# Minibinder mutations against a Bacillota DUF2383 domain-containing protein

Target, a DUF2383 domain-containing protein from Bacillota: MYIMQKETVVITLNEFLEGNYMAVHAYERYIEQVEDPKIKKGLQTIQQDHKQHALKIAEQIQNLGGVAVDGVGLAGTISEWFQKIKGDQKTEEVLQAALKGEEKGIESTEKLVRGDLDERSLELVRWVLNEDRRHIKQLKQLKQLLH

Starting binder: MKRLTKTVTDKGLEITIIVDLEQNPEDGSVTVTVRARGLDHEVAETIVISKEDADLAGAFPAQDAIRRVRRQFVAEVLAQ

Predicted structure:
């Protein structure tokens, strides 16, 4: 892979990595607001998936000779500010916010894959997209537990 | 108002990203102003996020704006 192509892929993957860090931070706030142990556990499982995705993306960036962005930085601080201004949410509102966040994450990631990604990176992105679609199903199942 | 600042390197350019966050107390909407500065060049964008979108989507539209402004800054500087 030529250096210029790797640099473009690295930038794209770092944007993808930032999105996954945003999801991890958002789920931390969702988990904090939910007391029902089954729903809390379901949210924790999804958060762990996003953590694992971030680790895999960072590894691929490193394999391409790039430097993976830090997990905290500007993206994390902005996410914390938005969570703070929301105030307390009921469990159903938390699950709706999580569903919307996963949908927006999928839309953003689909836009990123229109660029020139190498085969290995595209395989990784497709895998994460499939996982994110599964998260929507999991969140809908958690929402049914409220009844 | 909350102001956040971070310096990043993109395509060899050192870029200062400035993000201003302010919630309107009347309707709960959030105004996000993003600036990218470096050399003698600046790119900026302002978006307004409804209260409903801020409650549901959180920071996501703000992160999209940061990416747009950074990419535009790089494109404009490299075209000079």
């Amino acid at each position: 892979m030529y250096i210029m192509q790797k640099e473009t892929v690295v930038i794209t993957l770092n944007e993808f990595l930032e999105g996954n860090y945003m999801a991890v931070h958002a789920y931390e706030r969702y988990i904090e607001q939910v007391e029902d142990p089954k729903i809390k556990k379901g949210l924790q499982t999804i958060q762990q998936d996003h953590k694992q995705h971030a680790l895999k993306i960072a590894e691929q960036i490193q394999n391409l000779g790039g430097v993976a962005v830090d997990g905290v930085g500007l993206a994390g601080t902005i996410s914390e500010w938005f969570q703070k201004i929301k105030g307390d949410q009921k469990t159903e509102e938390v699950l709706q916010a999580a569903l919307k966040g996963e949908e927006k994450g999928i839309e953003s990631t689909e836009k990123l894959v229109r660029g020139d990604l190498d085969e290995r990176s595209l395989e990784l992105v497709r895998w994460v997209l499939n996982e994110d679609r599964r998260h929507i199903k999991q969140l809908k199942q958690l929402k049914q537990l409220l009844h | 108002m909350k102001r956040l600042t971070k310096t990043v390197t993109d395509k060899g350019l050192e870029i200062t990203i400035i993000v201003d966050l302010e919630q309107n107390p009347e309707d709960g909407s959030v105004t996000v102003t993003v600036r990218a500065r470096g050399l003698d060049h600046e790119v900026a964008e302002t978006i307004v996020i409804s209260k409903e979108d801020a409650d549901l989507a959180g920071a996501f539209p703000a992160q999209d704006a940061i990416r747009r402004v950074r990419r535009q800054f790089v494109a404009e500087v490299l075209a000079q």

All structures and binding outcomes here are computed, not measured.

## V to Y at position 30, Q to Y at position 63

The two tyrosines are predicted to be severely damaging. Binder Y63 adds a hydrogen bond to target E18, but Y30 touches only target F82, where valine also reached W81. Binder D55 loses its backbone hydrogen bond to target K86. The larger rings may disturb the fit, though neither can be blamed individually.

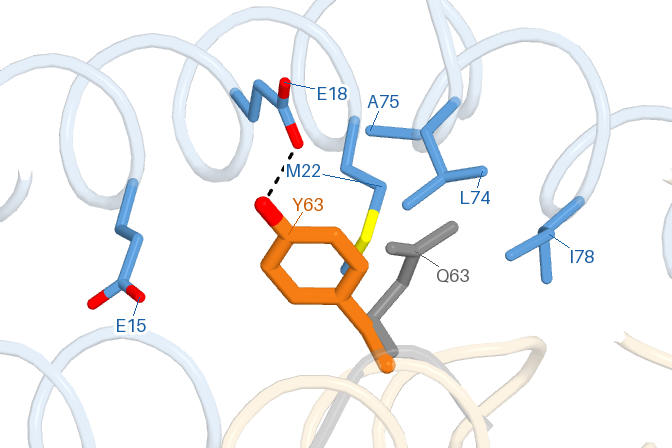
Q to Y at position 63 (old side chain gray, new orange), with target E15, E18, M22, L74, A75 and I78 in blue. In every panel, a dashed line is a polar contact in that particular model; the text counts only contacts that most of the models share.

## K to I at position 2, D to W at position 10

This hydrophobic pair is predicted to be tolerated. Binder I2 meets target W81 as lysine did, and W10 rests against target I11, which aspartate only grazed. The added contact brings no clear benefit, so the parent sequence stays.

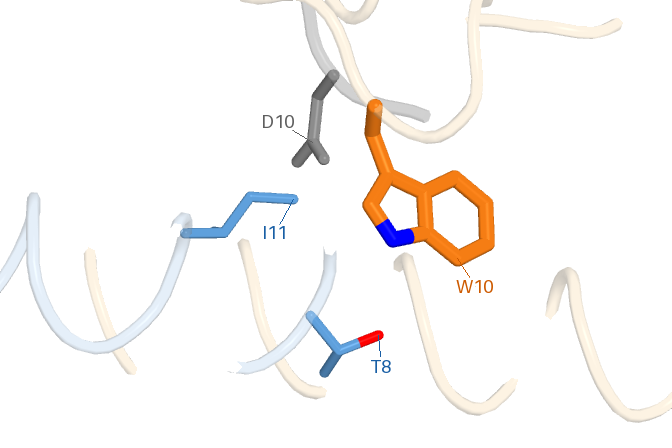
D to W at position 10, with target T8 and I11.

## F to R at position 60

The arginine mutant is a poorer predicted binder. Phenylalanine lies against target M22, K104 and G105, while arginine keeps only K104. A positive charge probably suits this methionine and lysine surface less well than a nonpolar ring.

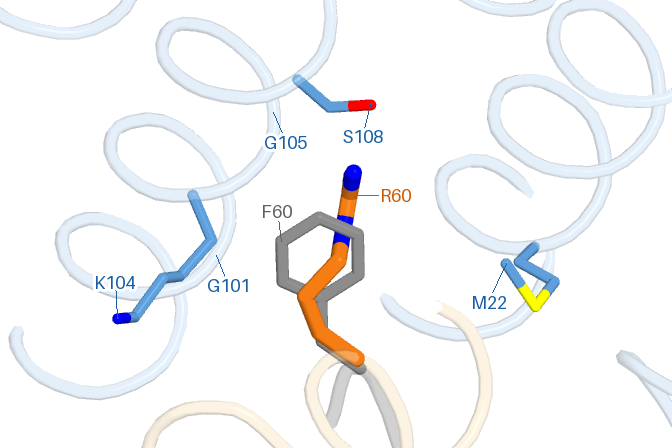
F to R at position 60, with target M22, K104 and G105.

## Q to R at position 23

Arginine here leaves predicted binding about level. Both side chains touch target I85, presumably through their aliphatic stems.

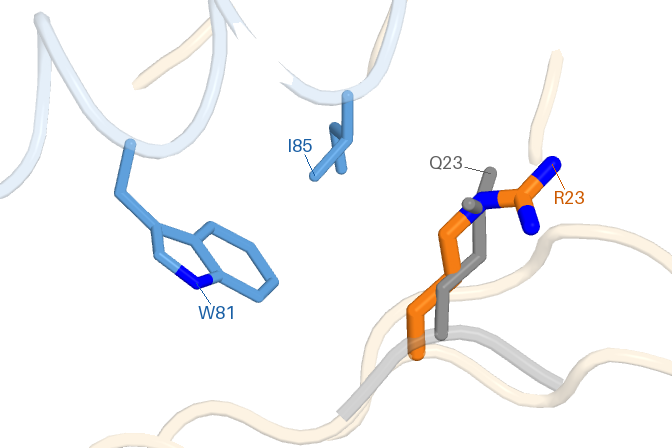
Q to R at position 23, with target W81 and I85.

## E to F at position 22

By the model, the phenylalanine mutant is about as likely to bind as the parent sequence. Either residue only brushes target W81, so the ring apparently has little to bury.

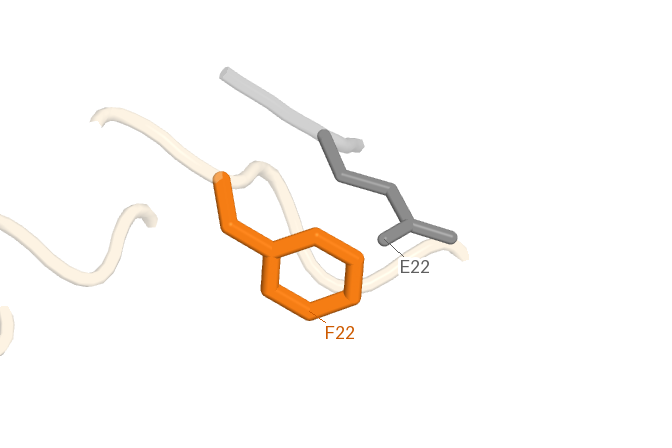
E to F at position 22, with no target residue near enough to draw.

## K to L at position 6

Leucine is predicted to be tolerated. It contacts target L74 just as lysine does, suggesting that lysine's carbon chain already supplies enough nonpolar surface.

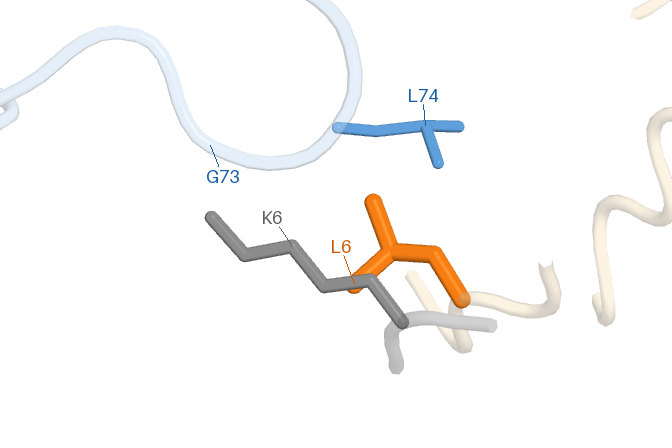
K to L at position 6, with target G73 and L74.

## R to Y at position 70

Tyrosine makes neither a better nor a poorer predicted binder. Arginine's salt bridge to target E15 disappears, and the ring finds no lasting partner. A new hydrogen bond from binder Q63 to target E18 accompanies the change.

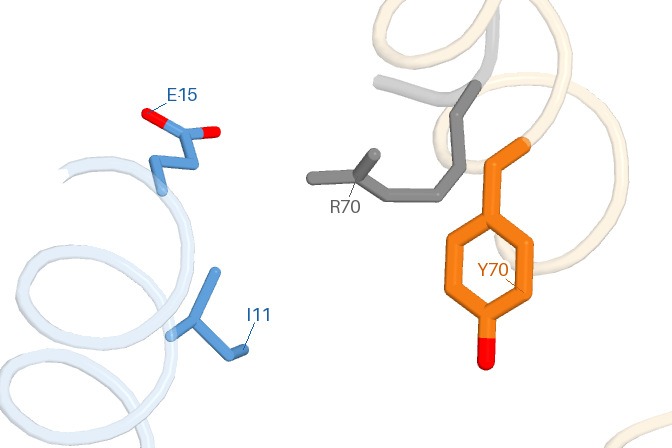
R to Y at position 70, with target I11 and E15.

## L to S at position 4, A to S at position 54

The two serines are predicted to be tolerated. Binder L4 sits against target L74, T77 and I78, whereas S4 merely skims the first two. Binder S54 keeps alanine's contact with target F82, and binder I17 now reaches target L74, perhaps compensating.

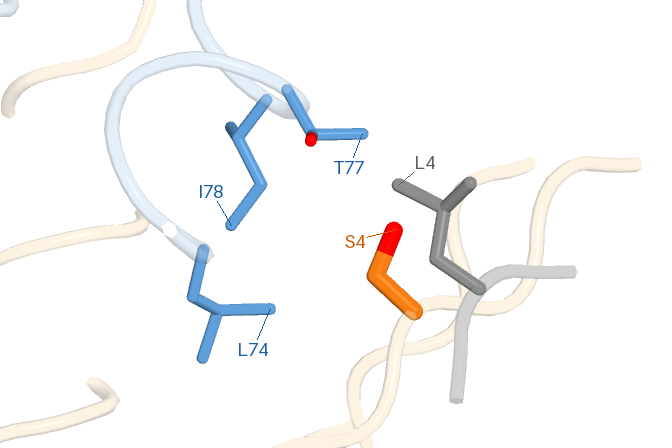
L to S at position 4, with target L74, T77 and I78.

## R to N at position 70

Predicted binding hardly moves with asparagine. The salt bridge to target E15 is again lost, and two such different replacements suggest that it is dispensable.

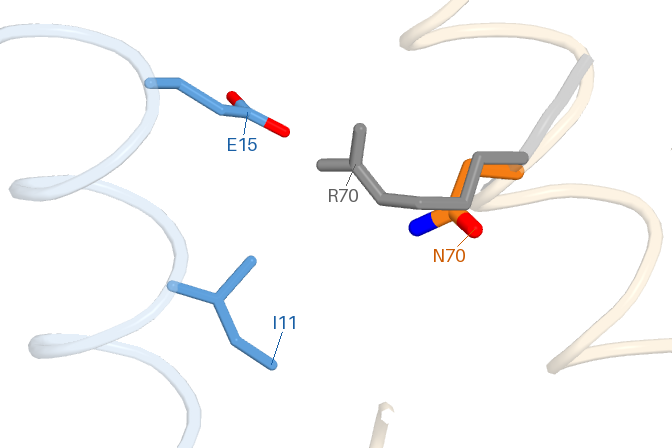
R to N at position 70, with target I11 and E15.

## L to F at position 56, G to L at position 58

This double mutant is less likely to bind, by the model. At the start of the binder helix, position 56 moves from target Q96, A97 and K100 to M22, A23 and A26, while position 58 loses its faint touch on target F82. Binder D55 shifts its backbone hydrogen bond from target K86 to S79. The added bulk may force this rearrangement, but the two effects cannot be separated.

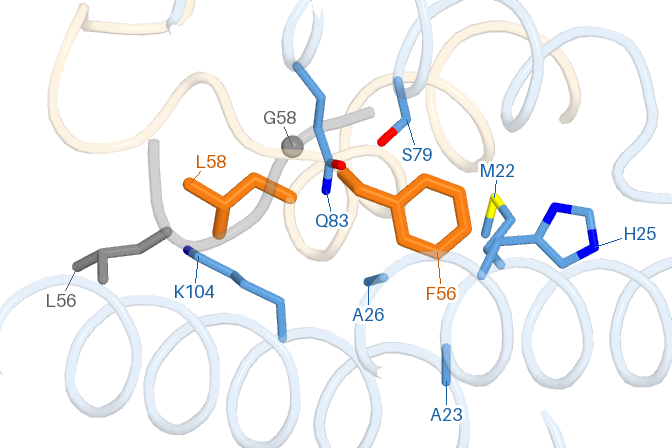
L to F at position 56 and G to L at position 58, old binder overlaid on the new pose, with target M22, A23, A26 and S79.

## K to V at position 2, R to H at position 71

Together these mutations are predicted to be neutral. Binder V2 retains the contact with target W81, and H71, like arginine, scarcely reaches target E15. The starting binder remains the parent sequence.

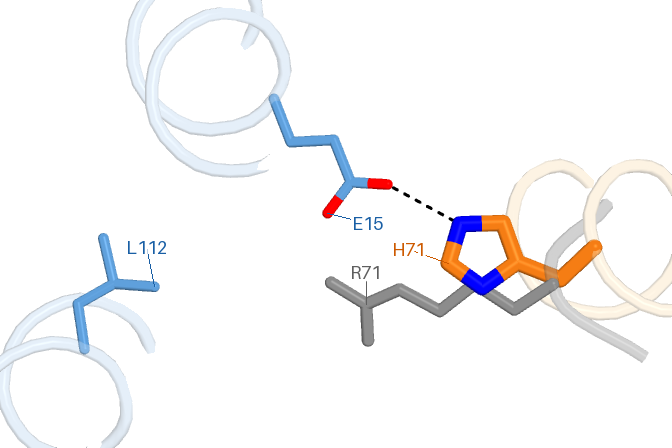
R to H at position 71, with target E15 and L112.

## K to R at position 11, S to T at position 29

This conservative pair is predicted to be advantageous, and both mutations enter the parent sequence. In a binder loop, K11 only grazes target E7, T8 and I11, whereas R11 lies against E7 and forms a backbone hydrogen bond with it. Position 29 has no persistent target contact either way, although threonine generally suits a strand. Either mutation could contribute.

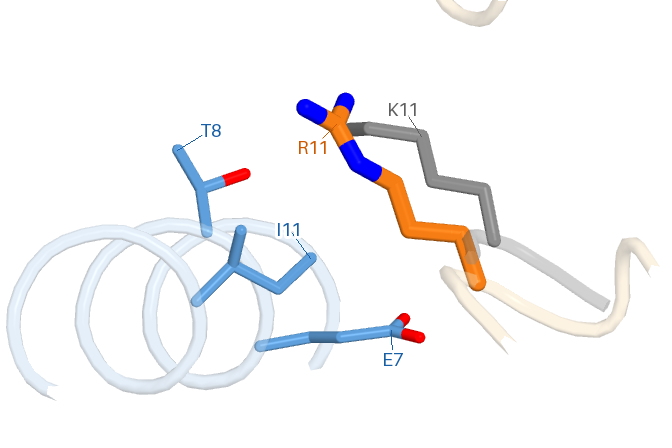
K to R at position 11, with target E7, T8 and I11.

## L to F at position 56, R to N at position 71

The mutant is a poorer predicted binder than the new parent sequence. Binder F56 keeps leucine's partners, target Q96, A97 and K100. Binder N71 loses the salt bridge that R71 now makes with target E15, and binder R67 loses its hydrogen bond to that residue's backbone. These losses may matter, but so may F56, which also appears in an earlier poorer mutant.

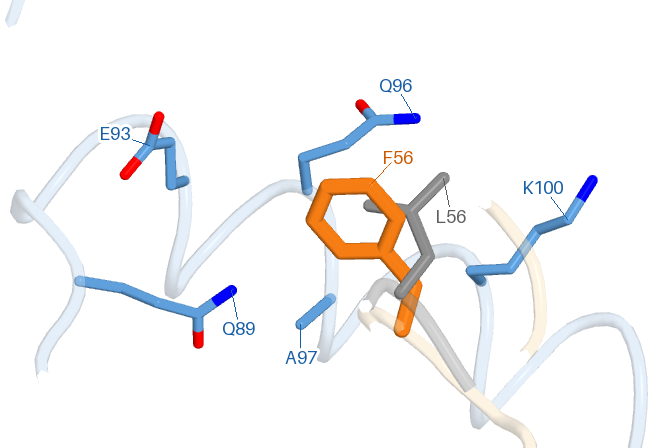
L to F at position 56, with target Q96, A97 and K100.

## A to H at position 54, A to W at position 59

Enlarging both alanines is predicted to be tolerated. Binder H54 still touches target F82, and W59 adds target M22 to alanine's contact with S79. However, binder F60 loses target M22, so one contact may simply replace another.

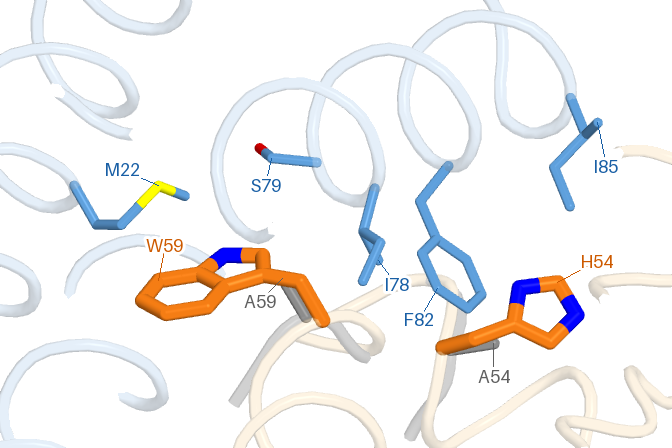
A to H at position 54 and A to W at position 59, with target M22, S79 and F82.

## E to P at position 22

Proline makes the design far less likely to bind, by the model. The glancing contact with target W81 vanishes and the pose shifts, with binder L4 leaving target L74 and T77 for W81. Since phenylalanine is tolerated here, the likely cause is the backbone: proline lacks the amide hydrogen used in strand pairing.

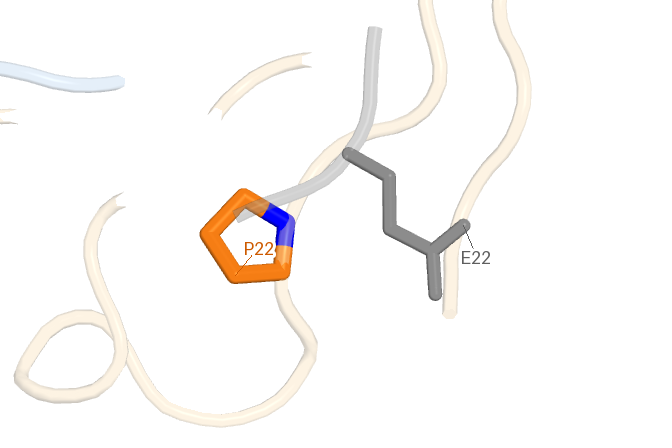
E to P at position 22, old binder overlaid on the new pose, with no target residue near enough to draw.

## I to F at position 17, L to V at position 21

These strand mutations are predicted to be damaging. Binder F17 keeps target L74, and V21 keeps target W81 while adding I78. Elsewhere, binder L4 and I49 lose target L74 and F82, respectively. The altered shapes may unsettle packing across the sheet.

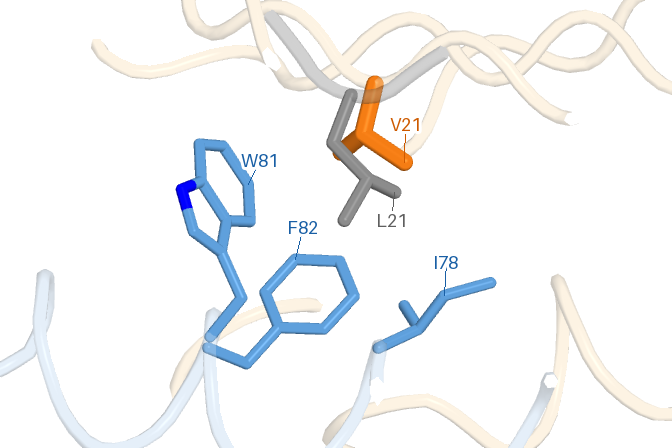
L to V at position 21, with target I78, W81 and F82.

## D to T at position 10, L to Y at position 21

This combination gives a much poorer predicted binder. Binder T10 loosens aspartate's contact with target I11, Y21 stays on target W81, and binder Q23 loses target I85. These modest changes do not readily explain so large a drop.

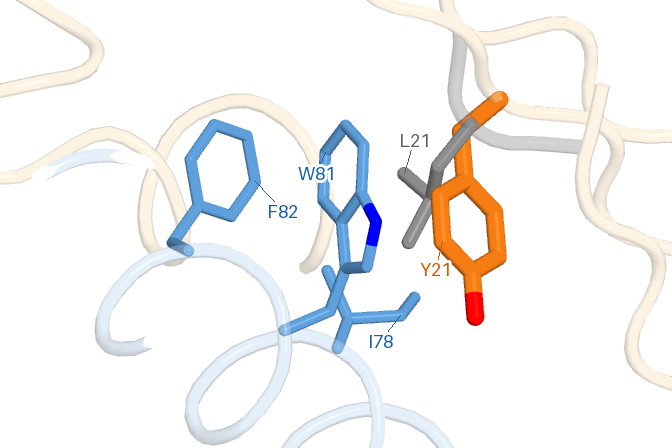
L to Y at position 21, with target I78, W81 and F82.

## Q to R at position 23, F to L at position 60

The pair is predicted to be tolerated, and the parent sequence stays. Binder R23 touches target W81 as well as I85. Binder L60 keeps target G101 and K104 but gives up M22 and G105. Nonpolar character may matter more here than a ring, although R23 could be compensating.

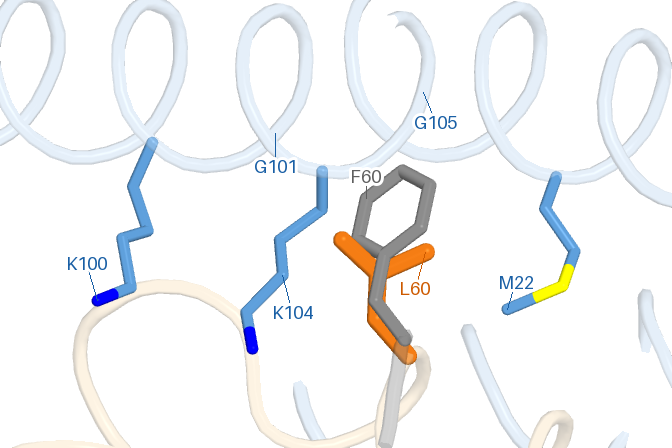
F to L at position 60, with target M22, G101, K104 and G105.

## K to E at position 51

The charge reversal is predicted to be advantageous and is kept. Lysine in this binder loop makes no stable target contact, and glutamate only just reaches target K86. Binder E52 gains contact with target K100, and binder V19 and L21 with target I78, while some other contacts lapse. A more acidic loop plausibly complements the target's nearby lysines.

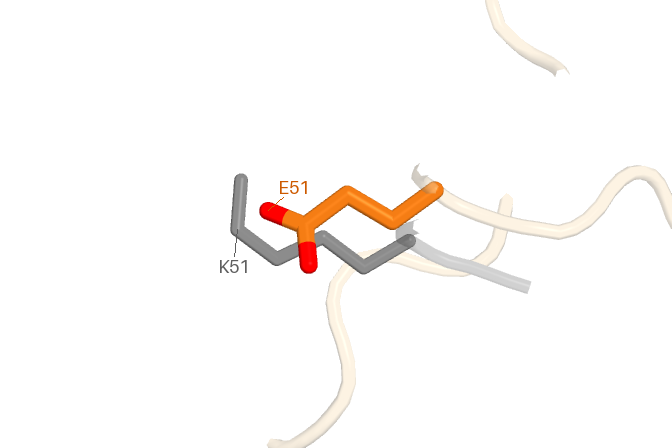
K to E at position 51, with no target residue near enough to draw.

## The final design

The best design carries K to R at position 11, S to T at position 29 and K to E at position 51. It is a far better predicted binder than the start, with a confidently modelled interface.

Final binder: MKRLTKTVTDRGLEITIIVDLEQNPEDGTVTVTVRARGLDHEVAETIVISEEDADLAGAFPAQDAIRRVRRQFVAEVLAQ

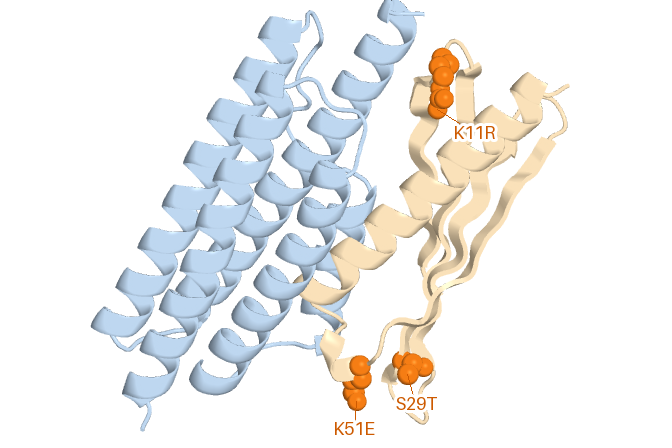
The final complex, with the target pale blue, the binder pale orange and the mutated side chains as orange spheres.

## What this target wants from a binder

The predictions favor a sheet that covers the target's hydrophobic helix face of L74, I78, W81 and F82. Binder I17, V19, L21, V30 and I49 supply aliphatic side chains there. Every mutant altering position 17, 21 or 30 fares worse, although each carries two mutations. Binder positions 2, 4 and 6 are more permissive.

On the binder helix, nonpolar residues are favored at positions 56 and 60. In the final model, L56 meets target M22, A23, A26 and G101, and F60 meets target M22, K104, G105 and S108. The preceding binder loop is favored when acidic: alongside E51, E52 and D53 form salt bridges with target K100, and D55 with target K86. Binder R11, which ends up against target M4, is favored together with T29, while the salt bridge from binder R70 appears optional.

The predictions argue against proline at binder position 22 and arginine at 60. Less certainly, because the evidence comes from double mutants, they also disfavor aromatic rings at positions 17, 21, 30 and 56.